The surface covered by the binder was largely hydrophobic and rich in methionine. It spanned a helix, neighbouring strands and nearby loops, with arginines at its margins. It belonged to a polyketide cyclase/dehydrase/lipid transport protein from Streptosporangiales, and the sequence used may represent just one domain.

Target sequence: MHQVRTENHISASPEQVWKILCDFDAYGEWNPLVPRMRGTAVVGSRLTLPTAMWPGGRVFMPMRAIVEEATAPRRLAWRTTLLARGVGSSVHDFVLSPDAERGGTHLLHRETVTGAIAPMMWSMLRRFEPVFEQLNQALKRRAEGSA

Starting binder, a 94-residue minibinder: SRVDEVRAPYRELKELVEEFAHSEDEVINNIKVLINMISFSIDDIEEMEEAIESGEPESEEEAEEFVREIERRVPAILRLIRLIRRILRRIRAQ

Predicted complex (target, then binder):
């Protein structure tokens, strides 16, 4: 399986984190991985999202995605397809769970690549794990700052 | 080296896609991302070949794993390059 998987703890409720994740218009204020997203967090809707060509870089390619899940306040997921699903596909998701021990939210943040060219997609994606961690920290700061 | 087998096809593909530099077509955007992914995969092959040549792998098993991965990736890259070239030629003909 080719997947970037990151986690952290956010001292804010899942509902507070969810509002930030679904406010695509505000991504440019905090999100280092997806600085601008167009669309709505509604299942089946089309998104236009920037795909960074290099980790930490400023060159982005606009790509289309479909929202696969938007189950408030638990899971937001979208799928990007390269040419056709059998060729290359990635699912980017955020899973929020209440943290019974510490209060607040446990964040699981992943991207999973599939299809015939998944190993090549992985060659690029695996280099992005530090930027996923940066996103997680920025989300944490923003959610805790508004809690 | 096996990475030399993909460098020229990759450069020829980059030259072809430049004919579409101003396109905003969704398929062309996909292709530009795919070419970038190929570039990262070529970098990985270069790293594995350099590691093998320098004796960097800690065991013969690790070196053999690098060789197997290179042998899998080179044909896959060439197949993807041929597919993209076919798509671009069809678009250009229209």
């Amino acid at each position: 399986m080719h997947q970037v998987r990151t986690e952290n703890h956010i001292s804010a409720s899942p509902e507070q984190v969810w509002k930030i994740l679904c406010d695509f218009d505000a991504y440019g204020e905090w999100n280092p991985l997806v600085p601008r997203m167009r669309g709505t967090a509604v299942v089946g809707s089309r998104l236009t999202l920037p795909t960074a060509m290099w980790p930490g870089g400023r060159v982005f390619m606009p790509m289309r995605a479909i929202v696969e899940e938007a189950t408030a306040p638990r899971r937001l997921a979208w799928r990007t397809t390269l040419l056709a699903r059998g060729v290359g596909s990635s699912v980017h998701d955020f899973v929020l769970s209440p943290d019974a021990e510490r209060g607040g939210t446990h964040l699981l943040h992943r991207e999973t690549v599939t299809g015939a060219i998944a190993p090549m997609m992985w060659s690029m994606l695996r280099r992005f794990e530090p930027v996923f961690e940066q996103l997680n920290q920025a989300l944490k700061r923003r959610a805790e700052g508004s809690a | 080296s096996r990475v030399d087998e993909v460098r020229a096809p990759y450069r020829e593909l980059k030259e072809l896609v430049e004919e579409f530099a101003h396109s905003e077509d969704e398929v062309i955007n996909n292709i530009k991302v795919l070419i970038n992914m190929i570039s990262f995969s070529i970098d990985d092959i270069e790293e594995m070949e350099e590691a093998i040549e320098s004796g960097e792998p800690e065991s013969e098993e690790e070196a053999e794993e690098f060789v197997r991965e290179i042998e899998r990736r080179v044909p896959a890259i060439l197949r993807l390059i041929r597919l993209i070239r076919r798509i671009l030629r069809r678009i250009r003909a229209q």

Every structure and binding effect described here was computed rather than measured.

The binder's second helix ran from the target's Arg64, past its Met61 and Leu82, to its Met124 and Arg127. The binder's third helix lay alongside, reaching the target's Met120 and Leu83. Each variant carried substitutions in the binder and was compared with the parent sequence, the best design up to that point.

The first variant combined Asn29 to Pro, Met37 to Leu and Phe40 to Gln, all in the second helix, and predicted binding was essentially unchanged. Pro29 only grazed the target's Met61, while Leu37 exchanged the target's Leu82 for Met120. Gln40 kept the target's Trp54 and Met124 but lost Ser123 and Arg127. New contacts from the binder's Leu83 may have offset the losses. The starting sequence remained the parent.

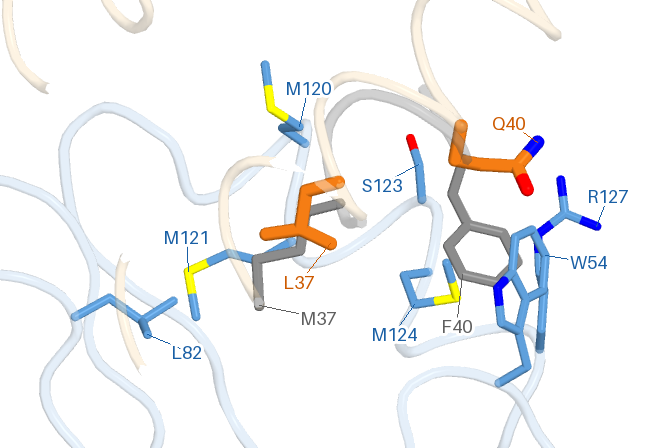
Met37 to Leu and Phe40 to Gln near the target's Trp54 and Met124, with old side chains gray, new ones orange and target residues blue. Each close-up shows one of several predicted models, with close polar atoms joined by dashes; the text goes by what most predictions agree on, which may be fewer bonds.

With Arg73 to Leu, in the third helix, predicted affinity increased. The arginine had hydrogen-bonded to the target's Ser123, whereas leucine lightly brushed its Pro119 and Met120, and the binder's Ser41 took over the bond to Ser123. A nonpolar side chain probably suited these hydrophobic neighbours better than a charged one. This variant became the parent sequence.

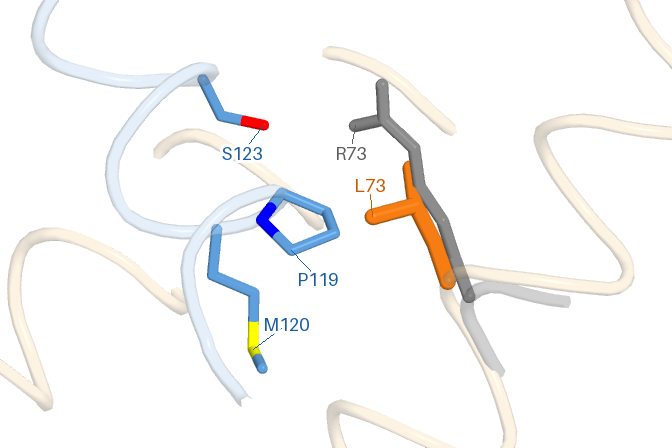
Arg73 to Leu beside the target's Pro119, Met120 and Ser123.

Changing Asp44 to Gly, in the second helix, greatly reduced predicted binding. Aspartate had formed a hydrogen bond with the target's Ser123 and salt bridges with its Arg126 and Arg127, and glycine made no lasting contact. The lost charge pairing was the likely cause, although glycine can also destabilize a helix.

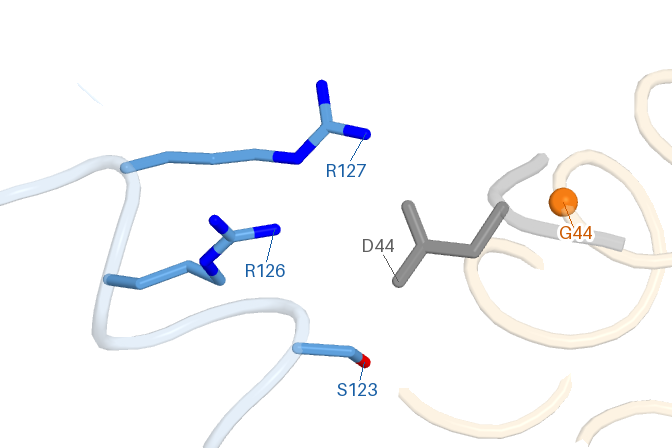
Asp44 to Gly opposite the target's Ser123, Arg126 and Arg127.

A variant carrying Glu26 to Gly, Phe40 to Gln and Ile77 to Leu was predicted to bind much worse. Gly26 gave up the salt bridge to the target's Arg64, and Gln40 reached only its Trp54. Leu77 met the target's Met120 as isoleucine had. Since Gln40 had been tolerated in the first variant, it could not simply be blamed here.

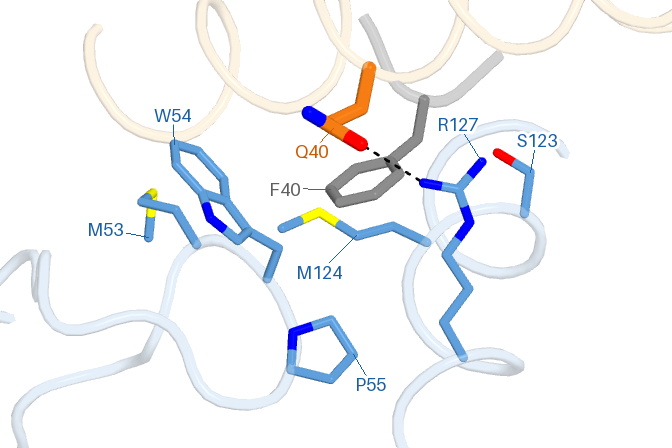
Phe40 to Gln among the target's Trp54, Met124 and Arg127.

On its own, Phe40 to Met decreased predicted affinity. Methionine still touched the target's Trp54, Ser123, Met124 and Arg127, and even added a backbone hydrogen bond to Arg127, so the contacts did not explain the decline. A rigid ring may have filled this space better than a flexible chain.

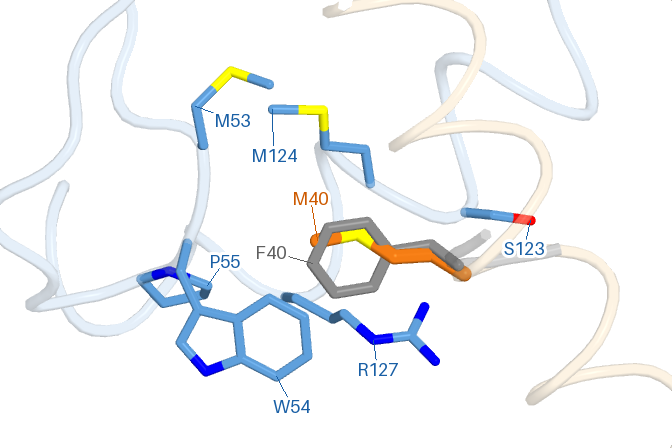
Phe40 to Met with the target's Trp54, Ser123, Met124 and Arg127.

When Asn30 to Leu, Phe40 to Gln and Ile81 to Leu were made together, predicted binding was sharply reduced. Asn30 had rested against the target's Leu82 and hydrogen-bonded to the backbone of its Leu83. Leucine could not make that bond and met the target's Met63 instead. Gln40 again covered less than phenylalanine, and position 81 stayed off the interface. The binder's Asn29, Asn36 and Ser41 also lost hydrogen bonds, suggesting a disturbance along the helix.

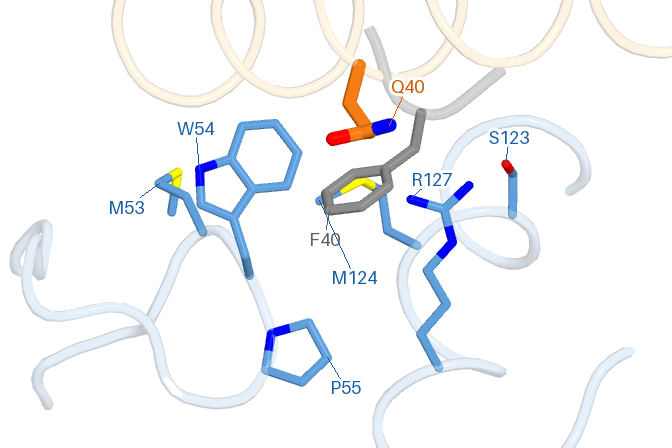
Phe40 to Gln near the target's Met53, Trp54 and Met124.

Leu34 to Phe, in the second helix, left predicted affinity about the same. The ring kept the target's Leu82 and Leu83 and reached its Ile117, but the binder's Ile87 lost touch with the target's Leu83. The extra bulk apparently just redistributed the packing, and it was not carried forward.

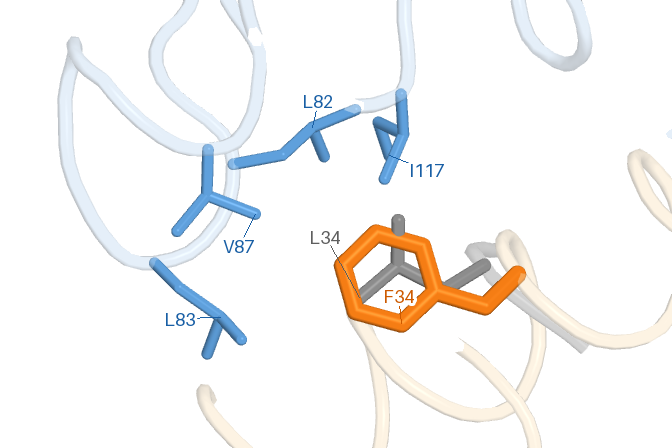
Leu34 to Phe beside the target's Leu82, Leu83 and Ile117.

Met37 to Ile improved predicted binding. Isoleucine stayed against the target's Met120, Met121 and Met124 but gave up its Leu82, which the binder's Val33 picked up. The binder's Ser41 and Asp44 also gained contacts with the target helix, so the shorter side chain may have let the helices settle together. Ile37 joined Leu73 in the parent sequence.

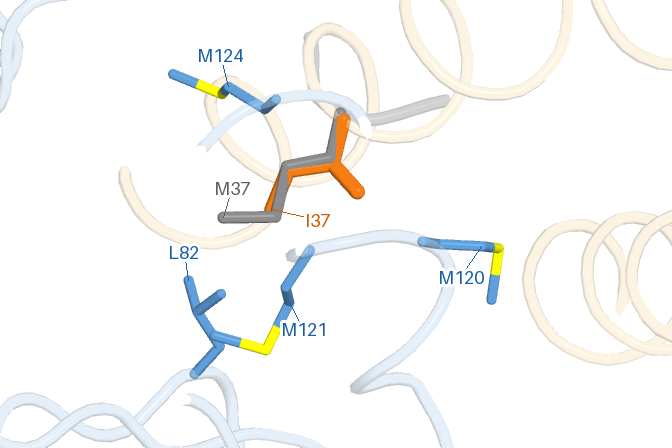
Met37 to Ile among the target's Leu82, Met120, Met121 and Met124.

The combination of Glu26 to Gln, Glu47 to Asn and Arg72 to Leu was predicted to bind worse. Gln26 still lay against the target's Arg64 but could not form a salt bridge. Asn47 lost the bridges to the target's Arg126 and Arg127, and Leu72 left its Pro119. Removing acids opposite arginines was a plausible cause, though no substitution was tested alone.

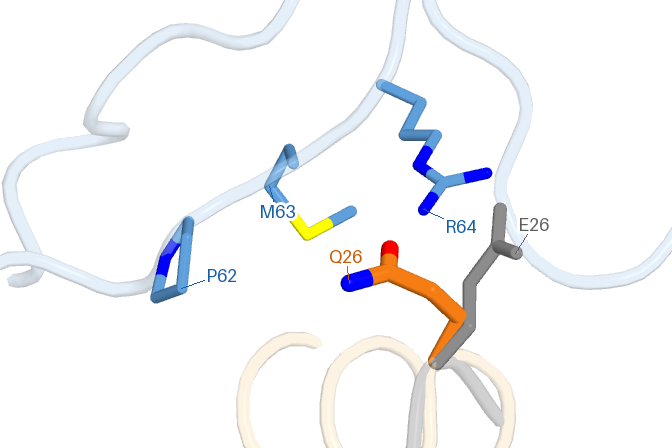
Glu26 to Gln next to the target's Pro62, Met63 and Arg64.

After Asn29 to Gln, predicted affinity decreased. Both amides touched the target's Met61, and nothing else changed in the contacts, which left the effect of the longer side chain unexplained.

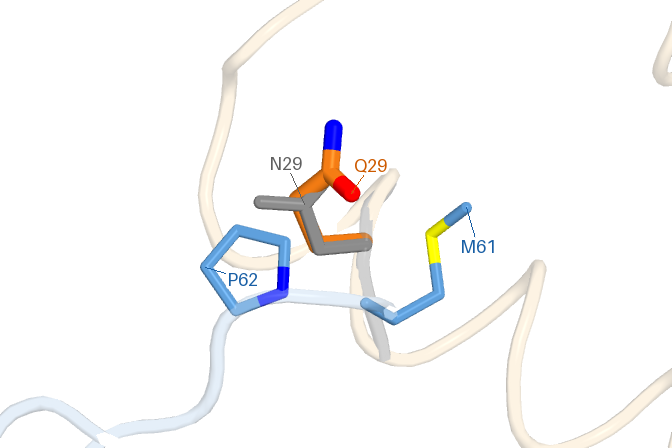
Asn29 to Gln near the target's Met61 and Pro62.

Lys32 to Met, Ser41 to His and Ile77 to Glu together reduced predicted binding substantially. Met32 kept its contact with the target's Met61. His41 still touched the target's Met120 but lost serine's hydrogen bonds to that residue's backbone and to Ser123. Glu77 placed a charge against the same methionine. Either crowding at position 41 or a partly buried acid could have been costly.

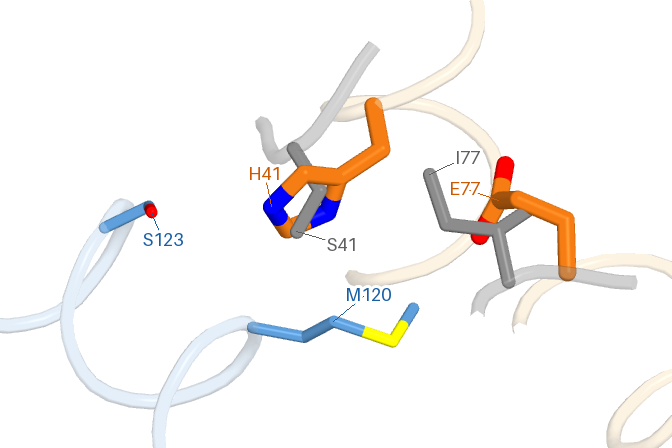
Ser41 to His and Ile77 to Glu beside the target's Met120 and Ser123.

Predicted affinity decreased for the variant with Leu34 to Ile, Phe40 to Ile and Leu73 to Met. Ile34 retained the target's Leu82 and Leu83, but Ile40 no longer reached its Trp54, and Met73 lost its Pro119. The binder's Ser41 also stopped hydrogen-bonding to the target's Ser123. These losses probably contributed, but their shares could not be separated.

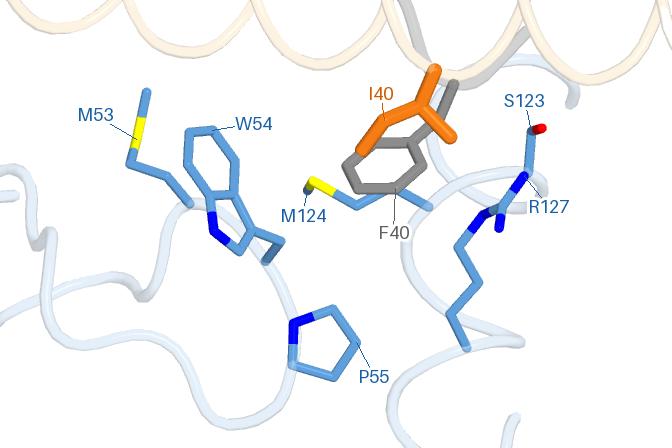
Phe40 to Ile with the target's Trp54, Met124 and Arg127.

Together, Glu26 to Trp, Ile37 to Ala and Arg72 to Tyr left predicted binding roughly unchanged. Trp26 replaced the salt bridge with packing across the target's Pro62, Met63 and Arg64. Ala37 lost the target's Met121, while Tyr72 stayed against its Pro119. The broad indole ring may have compensated for the missing charge and the smaller residue at position 37. The parent sequence was retained.

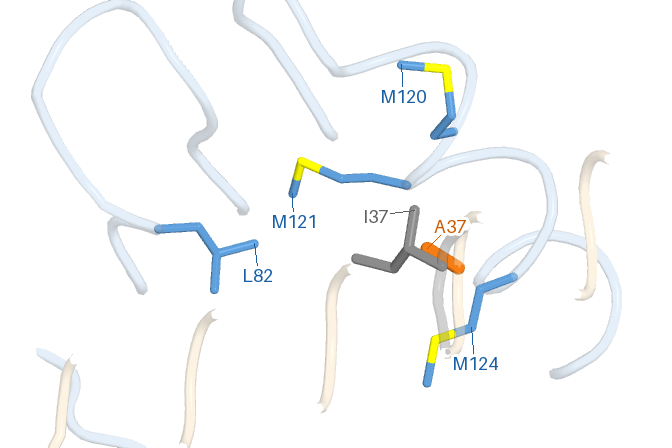
Ile37 to Ala facing the target's Met120, Met121 and Met124.

A variant with Phe40 to Tyr, Ser41 to Asn and Leu73 to Phe was predicted to bind better. Tyr40 preserved the ring's contacts and added a hydrogen bond to the backbone of the target's Met53, presumably through its hydroxyl. Its own backbone bonded to the target's Ser123, which position 41 no longer did. Asn41 kept the bond to the backbone of the target's Met120, and Phe73 covered both its Pro119 and Met120. The gain belonged to the set as a whole, which entered the parent sequence.

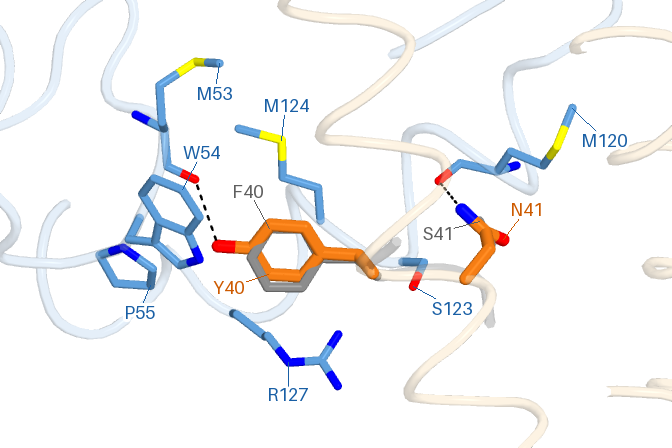
Phe40 to Tyr and Ser41 to Asn with the target's Met53, Trp54, Met120 and Ser123.

With Asn41 to Arg, predicted binding was reduced. Arginine traded the bond to the backbone of the target's Met120 for bonds to its Pro119 backbone and Ser123. Meanwhile, the binder's Phe73 lost both target partners, and its Tyr40 lost the bond to Ser123. The long side chain appeared to gain contacts by displacing its neighbours.

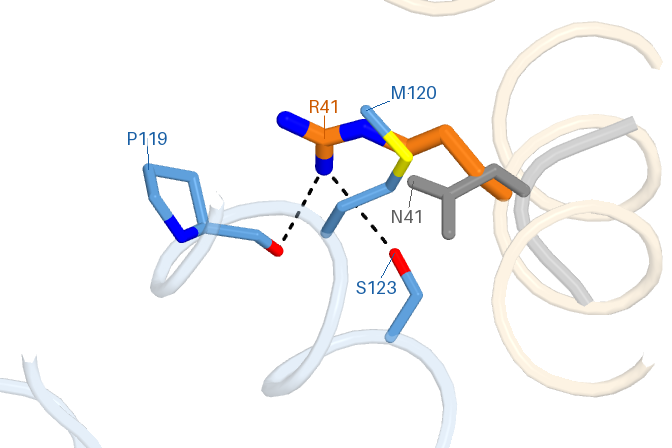
Asn41 to Arg beside the target's Pro119, Met120 and Ser123.

The best design overall differed from the start by Met37 to Ile, Phe40 to Tyr, Ser41 to Asn and Arg73 to Phe. It was predicted to bind far better, and its interface was modelled with confidence.

Final sequence: SRVDEVRAPYRELKELVEEFAHSEDEVINNIKVLINIISYNIDDIEEMEEAIESGEPESEEEAEEFVREIERFVPAILRLIRLIRRILRRIRAQ

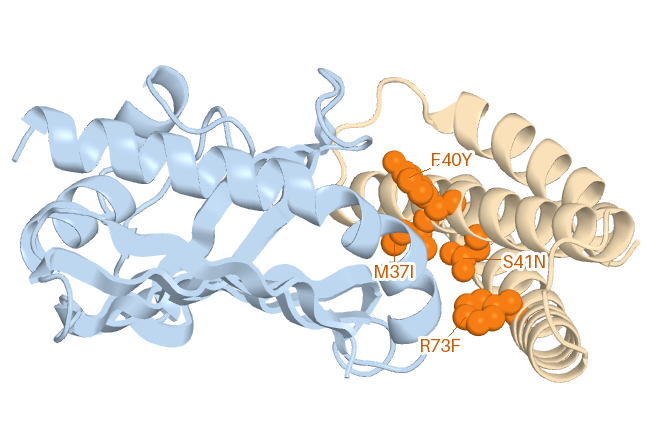
The final complex, with the target pale blue, the binder pale orange and side chains that differ from the start as orange spheres.

Against this target, the predictions favored a hydrophobic centre on the binder's second helix: Val33 and Leu34 against the target's Leu82, and Ile37 among its helical methionines. They favored an aromatic ring at binder position 40, between the target's Trp54 and Arg127, and leucine or phenylalanine at position 73, over its Pro119 and Met120. Binder position 41 suited a small polar residue able to bond to the backbone of the target's Met120. The best design also kept Asn29, Asn30 and Asn36 bonded to the target's backbone.

At the margins, the predictions favored keeping the binder's Asp44 opposite the target's Arg126 and Arg127. The case for the binder's Glu26 was weaker, since tryptophan was tolerated there in one combination. The substitutions to avoid were glycine at 44, methionine at 40, glutamine at 29 and arginine at 41, each of which decreased predicted affinity on its own. Histidine at 41, an acid at 77 and leucine at 30 were suspect too, but appeared only alongside other changes.